Designing a minibinder for a Pseudomonas phage tail assembly chaperone

The surface our binder covers combines a short strand, a loop bearing aromatic side chains, and a helix with both charged and greasy residues. It belongs to a phage tail assembly chaperone from Pseudomonas, and the binder is a helical chain of 67 residues.

Target: MTAFYSPSEQGFFDTAFHSKKQIPADSIVITEPQRKELIAGMSQGHLVQVDSAGVLALVASPAEPSAPARIERAWRDGVLASMVWLRDRHRDQLELGSSTSLTVEQFTELLAFMQALRDWPQSSAFPDVSQRPESPVWLADQTQ

Starting binder: SLSRRERRRRRLYRLAEELADDFGMSVKEFLKMMGFKNIDEMLKFPDFDPDEFRRYFRRFAGDDDDD

Structure prediction before any mutation:
């Protein structure tokens, strides 16, 4: 198993999970300890730089400084995922012609909240926790 | 009902979510870091083993003396 880092893709490749066609031509062979260190640094918001000799280093990124941004994306993804069952239930109830657990107004609010969550990382306020899309007030009753 | 391809797509997406959460990343950021442009690119690797991929990343959790 051979591990690589590609400067052009800013990503890691491995012959265990990538075909030859998927591995960029500019890929640099790295060791497993190097990959672990680089991935850990990138998860903290650092960038990988490569010098002319092919030496890899981690540097802080002014554009992506932050554990807050990573944490906020994880929060958004988790909340969005937890809303899917409410949406699917409502749509199933409508298709069955049965009464729905959510009102039309609540379902509209649910869809709007899910869309606001999808758009949240592109907001200028992201990742400020105080500026999160506001959940519908009735939603707390559904999470029990 | 979901097609076989769509069920596999959803399983791979859930795996990517699980691992991305472990690294504090969005799924999109995680996939890009791991050399996939999107979830569909993972589907193009027919021998992709989700359990082997998961084990691969657990080595970063501090118990990496297993080989």
């Amino acid at each position: 198993m051979t591990a690589f880092y590609s400067p052009s893709e800013q990503g890691f490749f491995d012959t265990a999970f990538h075909s030859k066609k998927q591995i960029p031509a500019d890929s640099i062979v790295i060791t497993e300890p190097q990959r672990k260190e680089l991935i850990a640094g990138m998860s903290q918001g650092h960038l990988v730089q490569v010098d002319s000799a092919g030496v890899l280093a981690l540097v802080a990124s002014p554009a992506e400084p932050s554990a807050p941004a990573r944490i906020e994306r994880a929060w958004r993804d988790g909340v969005l995922a937890s809303m899917v069952w409410l949406r699917d239930r409502h749509r199933d109830q409508l298709e069955l012609g049965s009464s729905t657990s959510l009102t039309v107004e609540q379902f509209t609010e649910l869809l709007a909240f899910m869309q606001a969550l999808r758009d949240w990382p592109q907001s200028s306020a992201f990742p400020d926790v105080s500026q999160r899309p506001e959940s519908p007030v009735w939603l707390a009753d559904q999470t029990q | 009902s979901l097609s076989r391809r769509e069920r596999r797509r959803r399983r791979l997406y859930r795996l990517a979510e699980e691992l991305a959460d472990d690294f504090g990343m969005s799924v999109k950021e995680f996939l890009k870091m791991m050399g996939f442009k999107n979830i569909d690119e993972m589907l193009k690797f027919p021998d992709f083993d989700p359990d082997e991929f998961r084990r691969y990343f657990r080595r970063f959790a501090g118990d990496d003396d297993d080989d």

Every structure and binding verdict here comes from computation, not measurement. Each step alters the current lead, initially the starting binder. Residues belong to the binder unless marked as the target's.

Problem. We begin with Gly24Trp + Met25Glu + Glu41Leu + Gly62Tyr. Met25 packs against target Ser43, while the others only graze the target. How does this variant stack up against the start?

Solution. Far behind in predicted binding, with no reliable pose, so we keep the start. Charging a packing residue or enlarging two glycines could each be responsible.

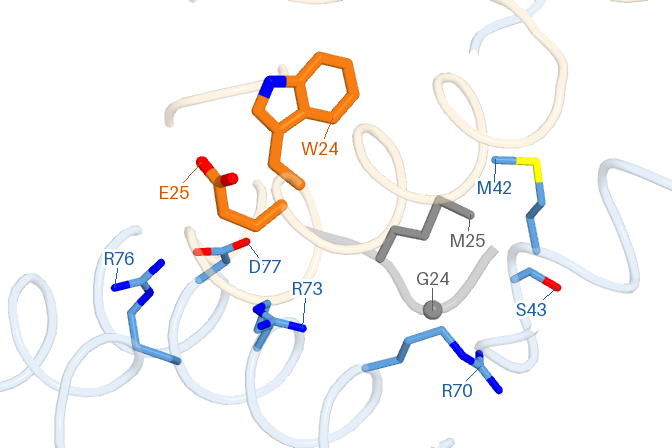
Met25Glu and Gly24Trp, laid onto the earlier pose near target Met42, Ser43 and Arg70, with old side chains gray, new ones orange and target residues blue. In every panel, a dashed line is a polar contact in that particular model; the text goes by what most predictions agree on, which may be fewer bonds.

Problem. Take Phe45Ala + Phe48Lys + Phe60Ala. The first two rings rest on target Phe17, the third on target Arg35, Lys36 and Ile39. Would replacing them hurt binding?

Solution. No, it is predicted to help greatly, and this becomes the current lead. The pose shifts: Ala45 only skims target Phe17, Lys48 packs on it, Ala60 keeps target Arg35, and Met34 gains target Ile39. Some contacts go, including Asp64's salt bridge to target Lys36. Less bulk may let the binder seat better, though no single change can claim the credit.

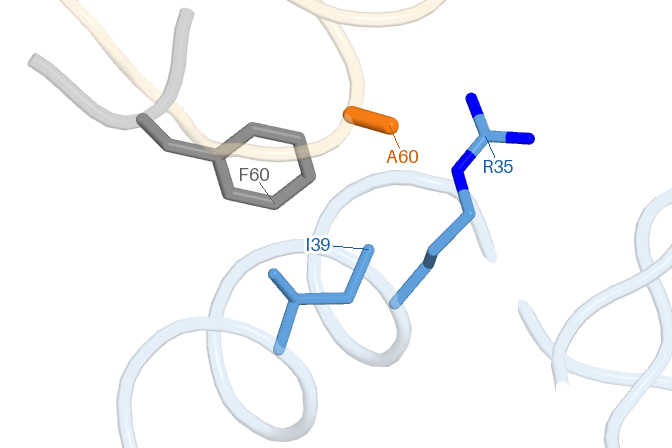
Phe60Ala beside target Arg35 and Ile39, with the old binder laid onto the new pose.

Problem. Consider Phe23Ile + Gly24Glu + Met33Phe. Phe23 lies on target Ile39 and Ser43, and Gly24 brushes target Arg76. Met33 packs among target Phe12, Ile39 and Met42 and shares a backbone hydrogen bond with that Phe12. Does the binder attach better afterward?

Solution. No, it is predicted to attach far less well, with no dependable pose. A rigid ring may not fit where flexible methionine does.

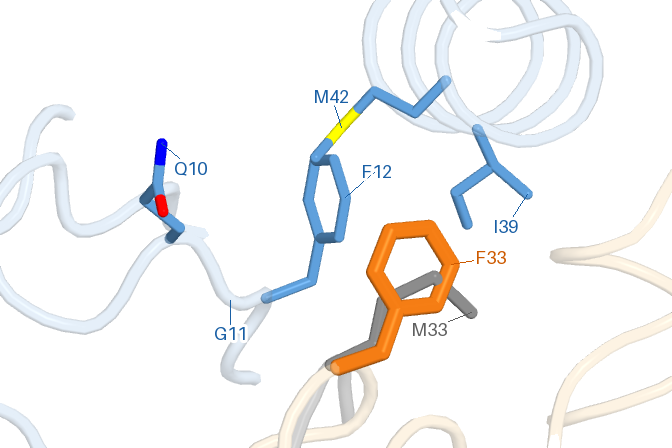
Met33Phe among target Phe12, Ile39 and Met42.

Problem. In Glu41Thr + Lys48Phe + Gly62Glu, Glu41 starts with a backbone hydrogen bond to target Gln22, Lys48 lies on target Phe17, and Gly62 skims target Lys36. How does the variant compare with the current lead?

Solution. It is predicted to fall far behind. Phe48 still packs on target Phe17, but the pose moves, Thr41 loses the hydrogen bond, and Met34 and Ala60 leave target Ile39 and Arg35. Tyr56 gains contacts, apparently too little to compensate.

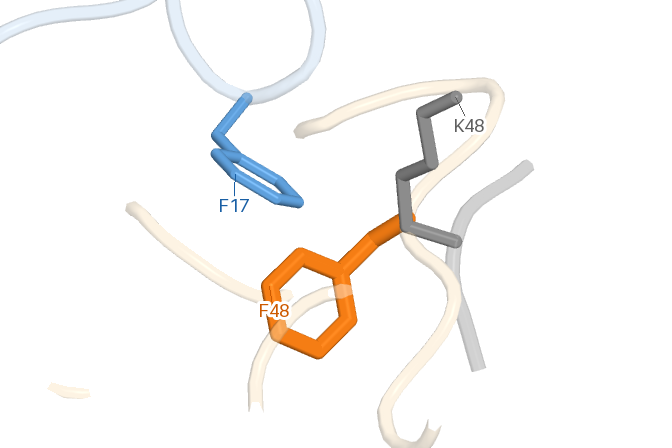
Lys48Phe beside target Phe17, with the old binder laid onto the new pose.

Problem. Now try Glu17Leu + Phe23Lys + Lys48Tyr + Ala60Lys. Glu17 has no steady partner; the others pack, in order, on target Ile39 and Ser43, Phe17, and Arg35. Would this weaken binding?

Solution. Yes, severely in the prediction, and no clear pose emerges. Plausibly, lysine suits neither the greasy target Ile39 nor the positive target Arg35.

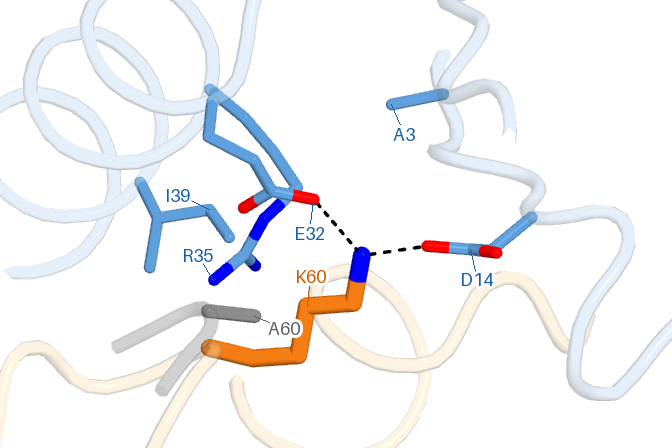
Ala60Lys near target Glu32, Arg35 and Ile39.

Problem. Take Ser26Leu + Phe36His + Tyr56Met + Ala61Leu. Ser26 has no stable contact, Phe36 rests on target His18, Tyr56 on target Asp14 and Phe17, and Ala61 grazes target Lys36 and Ile39. Does the binder hold on better?

Solution. No, predicted binding is far poorer and the pose uncertain. Replacing two rings that cover the target's aromatic loop is a likely cause.

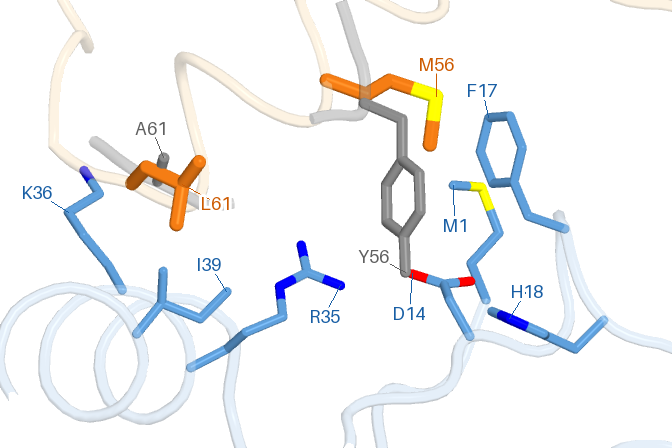
Tyr56Met and Ala61Leu, laid onto the earlier pose near target Asp14, Phe17, Lys36 and Ile39.

Problem. Consider Glu41Asp + Lys44Glu + Ala61Gly. Glu41 has its backbone bond to target Gln22, which Lys44 just reaches, and Ala61 skims the target helix. Where does this variant stand?

Solution. Behind the current lead in predicted binding. Asp41 and Tyr56 add hydrogen bonds and Glu44 still grazes target Gln22, but Gly61 loses contact and Ala60 leaves target Arg35. Glycine may loosen this end of the binder's helix.

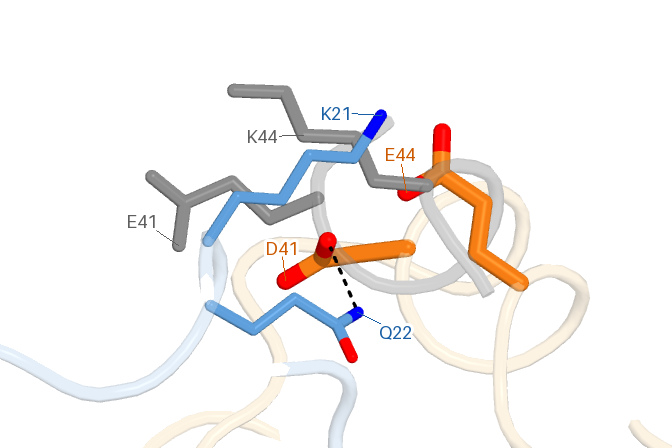
Glu41Asp and Lys44Glu near target Lys21 and Gln22.

Problem. In Asp21Glu + Met33Phe + Phe36Leu + Glu52Ser, Asp21 starts in a salt bridge with target Arg118. Met33 sits among target Phe12, Ile39 and Met42, Phe36 covers target His18, and Glu52 brushes target Phe17. Would binding suffer?

Solution. Yes, the predicted loss is large, and the binder finds no convincing placement. Changes at 33 and 36 again accompany a lost pose, suggesting that shape matters there as well as greasiness.

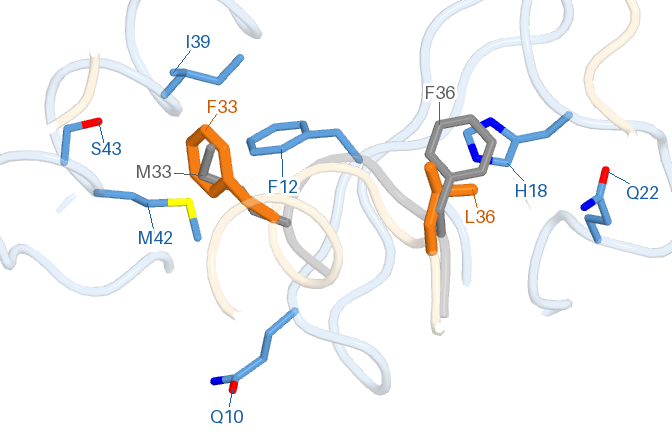
Met33Phe and Phe36Leu near target Phe12, His18, Ile39 and Met42.

Problem. Try Glu29Gln + Lys44Glu + Pro50Val. Lys44 lightly touches target Gln22, and the other two have no steady partner. Does the binder attach better than before?

Solution. Yes, it is predicted to, and this becomes the current lead. Glu44 forms a salt bridge with target Lys21 and a hydrogen bond with target Gln22. Gln29 packs on target Gln122, Val50 stays clear, and Arg14 and Met25 pick up target Arg91 and Ser43. An acid beside a lysine makes sense, but Lys44Glu also appeared in a losing variant, so its company seems to matter.

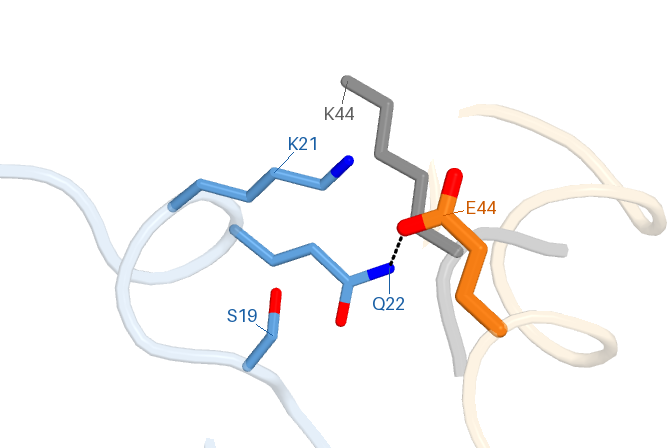
Lys44Glu near target Ser19, Lys21 and Gln22.

Problem. Take Arg14Trp + Gly35Val + Ala60Tyr. Arg14 packs on target Arg91 and Ala60 on target Arg35, while Gly35's backbone hydrogen-bonds to target Phe12 and His18. How does this measure up?

Solution. Far behind in predicted binding, without a trustworthy pose. Gly35 brings its backbone right up to the target's, probably leaving little room for a side chain.

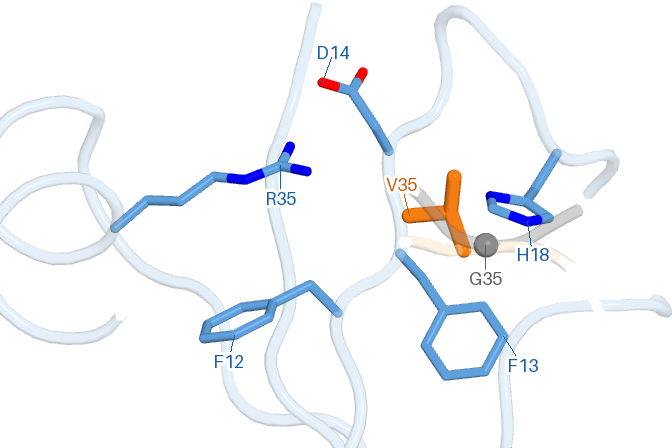
Gly35Val near target Phe12, Phe13 and His18.

Problem. Consider Glu18Tyr + Ser26Gln + Gln29Asn + Glu41Ser. Glu18 grazes target Arg87, Ser26 and Gln29 pack on target Arg118 and Gln122, and Glu41's backbone bonds to target Gln22. Would these changes hurt?

Solution. Yes, they are predicted to hurt badly. Ser41 keeps the backbone bond, but the other three lose their contacts. These outlying contacts may depend on side-chain length.

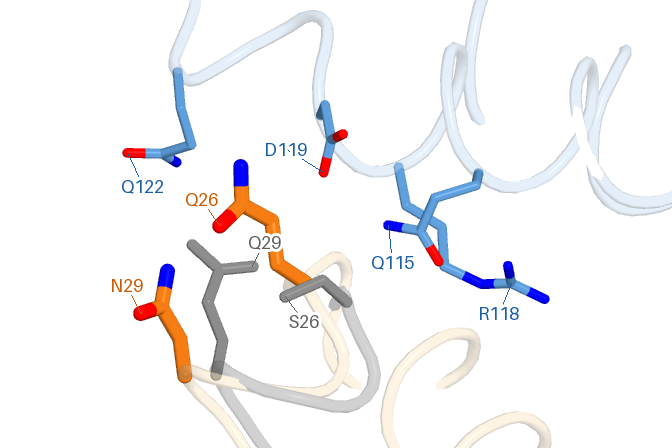
Ser26Gln and Gln29Asn near target Arg118 and Gln122.

Problem. In Ser26Thr + Glu44Lys + Ala60Phe, the old residues meet target Arg118, Lys21 and Gln22, and Arg35, respectively. Is attachment any better?

Solution. No, it is predicted to be weaker. Phe60 adds packing on target Ile39, but Lys44 loses both partners and Thr26 only skims target Gln122. The pose shifts, making a salt bridge to target Glu32 while breaking those to target Arg87 and Arg91. The ring's bulk and the reversed charge may both contribute.

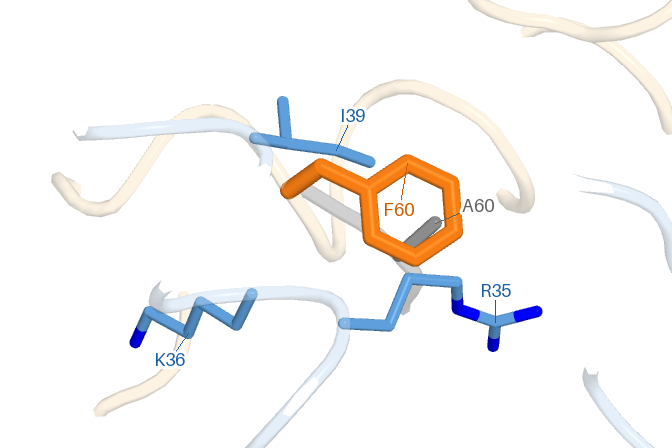
Ala60Phe beside target Arg35, Lys36 and Ile39.

Problem. Now take Met34Leu + Gly35Trp + Arg59His. Met34 packs on target Ile39 and bonds through its backbone to target His18. Gly35 bonds to target Phe12 and His18, and Arg59 brushes target Glu32. How does the variant rank?

Solution. Far below the current lead in predicted binding, with no settled pose. Crowding at 35 is again a reasonable suspect.

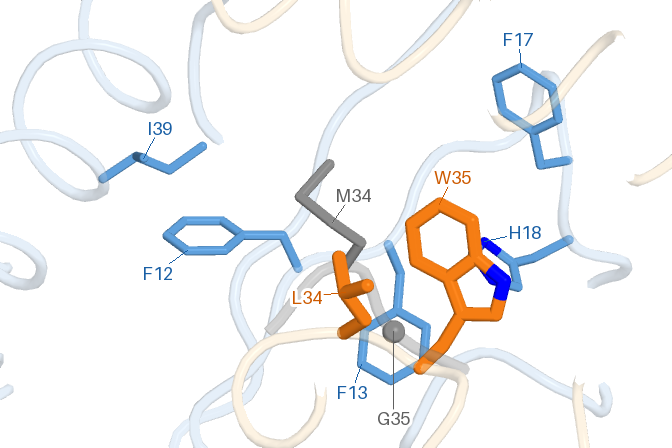
Gly35Trp and Met34Leu near target Phe12, His18 and Ile39.

Problem. Try Tyr13Glu + Phe23Met + Glu52Asp + Asp63Leu. Phe23 packs on target Ile39, Glu52 grazes target Phe17, and the others lack steady contacts. Would this cost any binding?

Solution. No, it is expected to help, and we adopt it as the current lead. Met23 packs on target Ser43 and Asp52 on target Phe17, while Glu13 and Leu63 stay clear. Flexible, uncharged methionine may fit where isoleucine and lysine seemingly did not, but the contacts explain the gain only weakly.

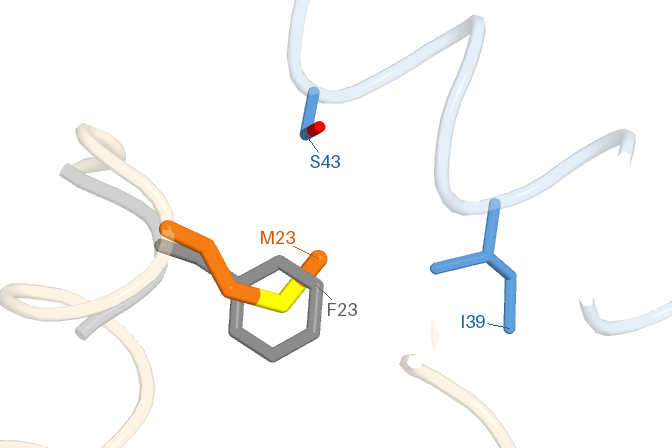
Phe23Met near target Ile39 and Ser43.

Problem. Consider Gly35Tyr + Glu41Gln + Glu44Leu + Arg59His. Gly35 has its backbone bonds to target Phe12 and His18, both glutamates hydrogen-bond to target Gln22, and Arg59 forms a salt bridge with target Glu32. Does the binder grip better?

Solution. No, far worse by prediction, and no reliable pose remains. Probable crowding at 35 comes here with the removal of charged side chains at the rim.

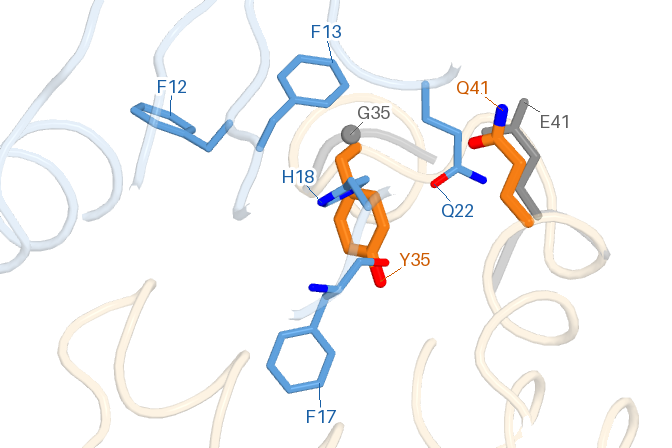
Gly35Tyr and Glu41Gln, laid onto the earlier pose near target Phe12, His18 and Gln22.

Problem. Take Arg4Pro + Ile39Val + Glu41Asp + Phe53Tyr. The first two have no steady contact, Glu41's backbone bonds to target Gln22, and Phe53 rests on target Phe17. How does this compare?

Solution. Roughly level in predicted binding, so the current lead stays. Asp41 keeps the backbone bond and Tyr53 the ring packing, which probably explains the tie.

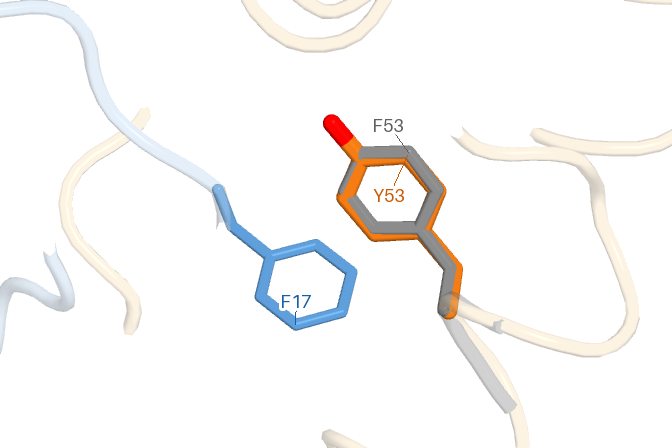
Phe53Tyr beside target Phe17, with the old binder laid onto the new pose.

The best design overall carries Phe45Ala + Phe48Lys + Phe60Ala, then Glu29Gln + Lys44Glu + Pro50Val, then Tyr13Glu + Phe23Met + Glu52Asp + Asp63Leu. It is predicted to bind far better than the start, with a confidently modelled interface.

Final binder: SLSRRERRRRRLERLAEELADDMGMSVKQFLKMMGFKNIDEMLEAPDKDVDDFRRYFRRAAGLDDDD

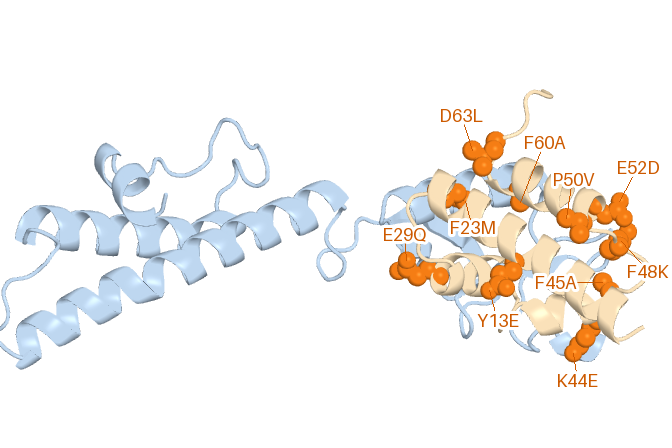
The final complex, with the target pale blue, the binder pale orange and side chains that differ from the start as orange spheres.

What does this target want? Since changes always come in groups, each lesson is an inference. The predictions favor a core of Met33, Met34, Gly35 and Phe36, with backbone bonds to target Phe12 and His18, methionines against target Ile39, and a ring on target His18. Around target Phe17 they favor aromatics at 53 and 56, together with Lys48 and Asp52. Along the target helix they favor methionines at 23 and 25 by target Ser43, a small residue at 60 by target Arg35, and Arg59 facing target Glu32. Near target Lys21 and Gln22, they favor acids at 41 and 44.

They disfavor any side chain tried at 35, phenylalanine at 33, replacing Phe36 or Ser26, rings at 48, and bulk or positive charge at 60.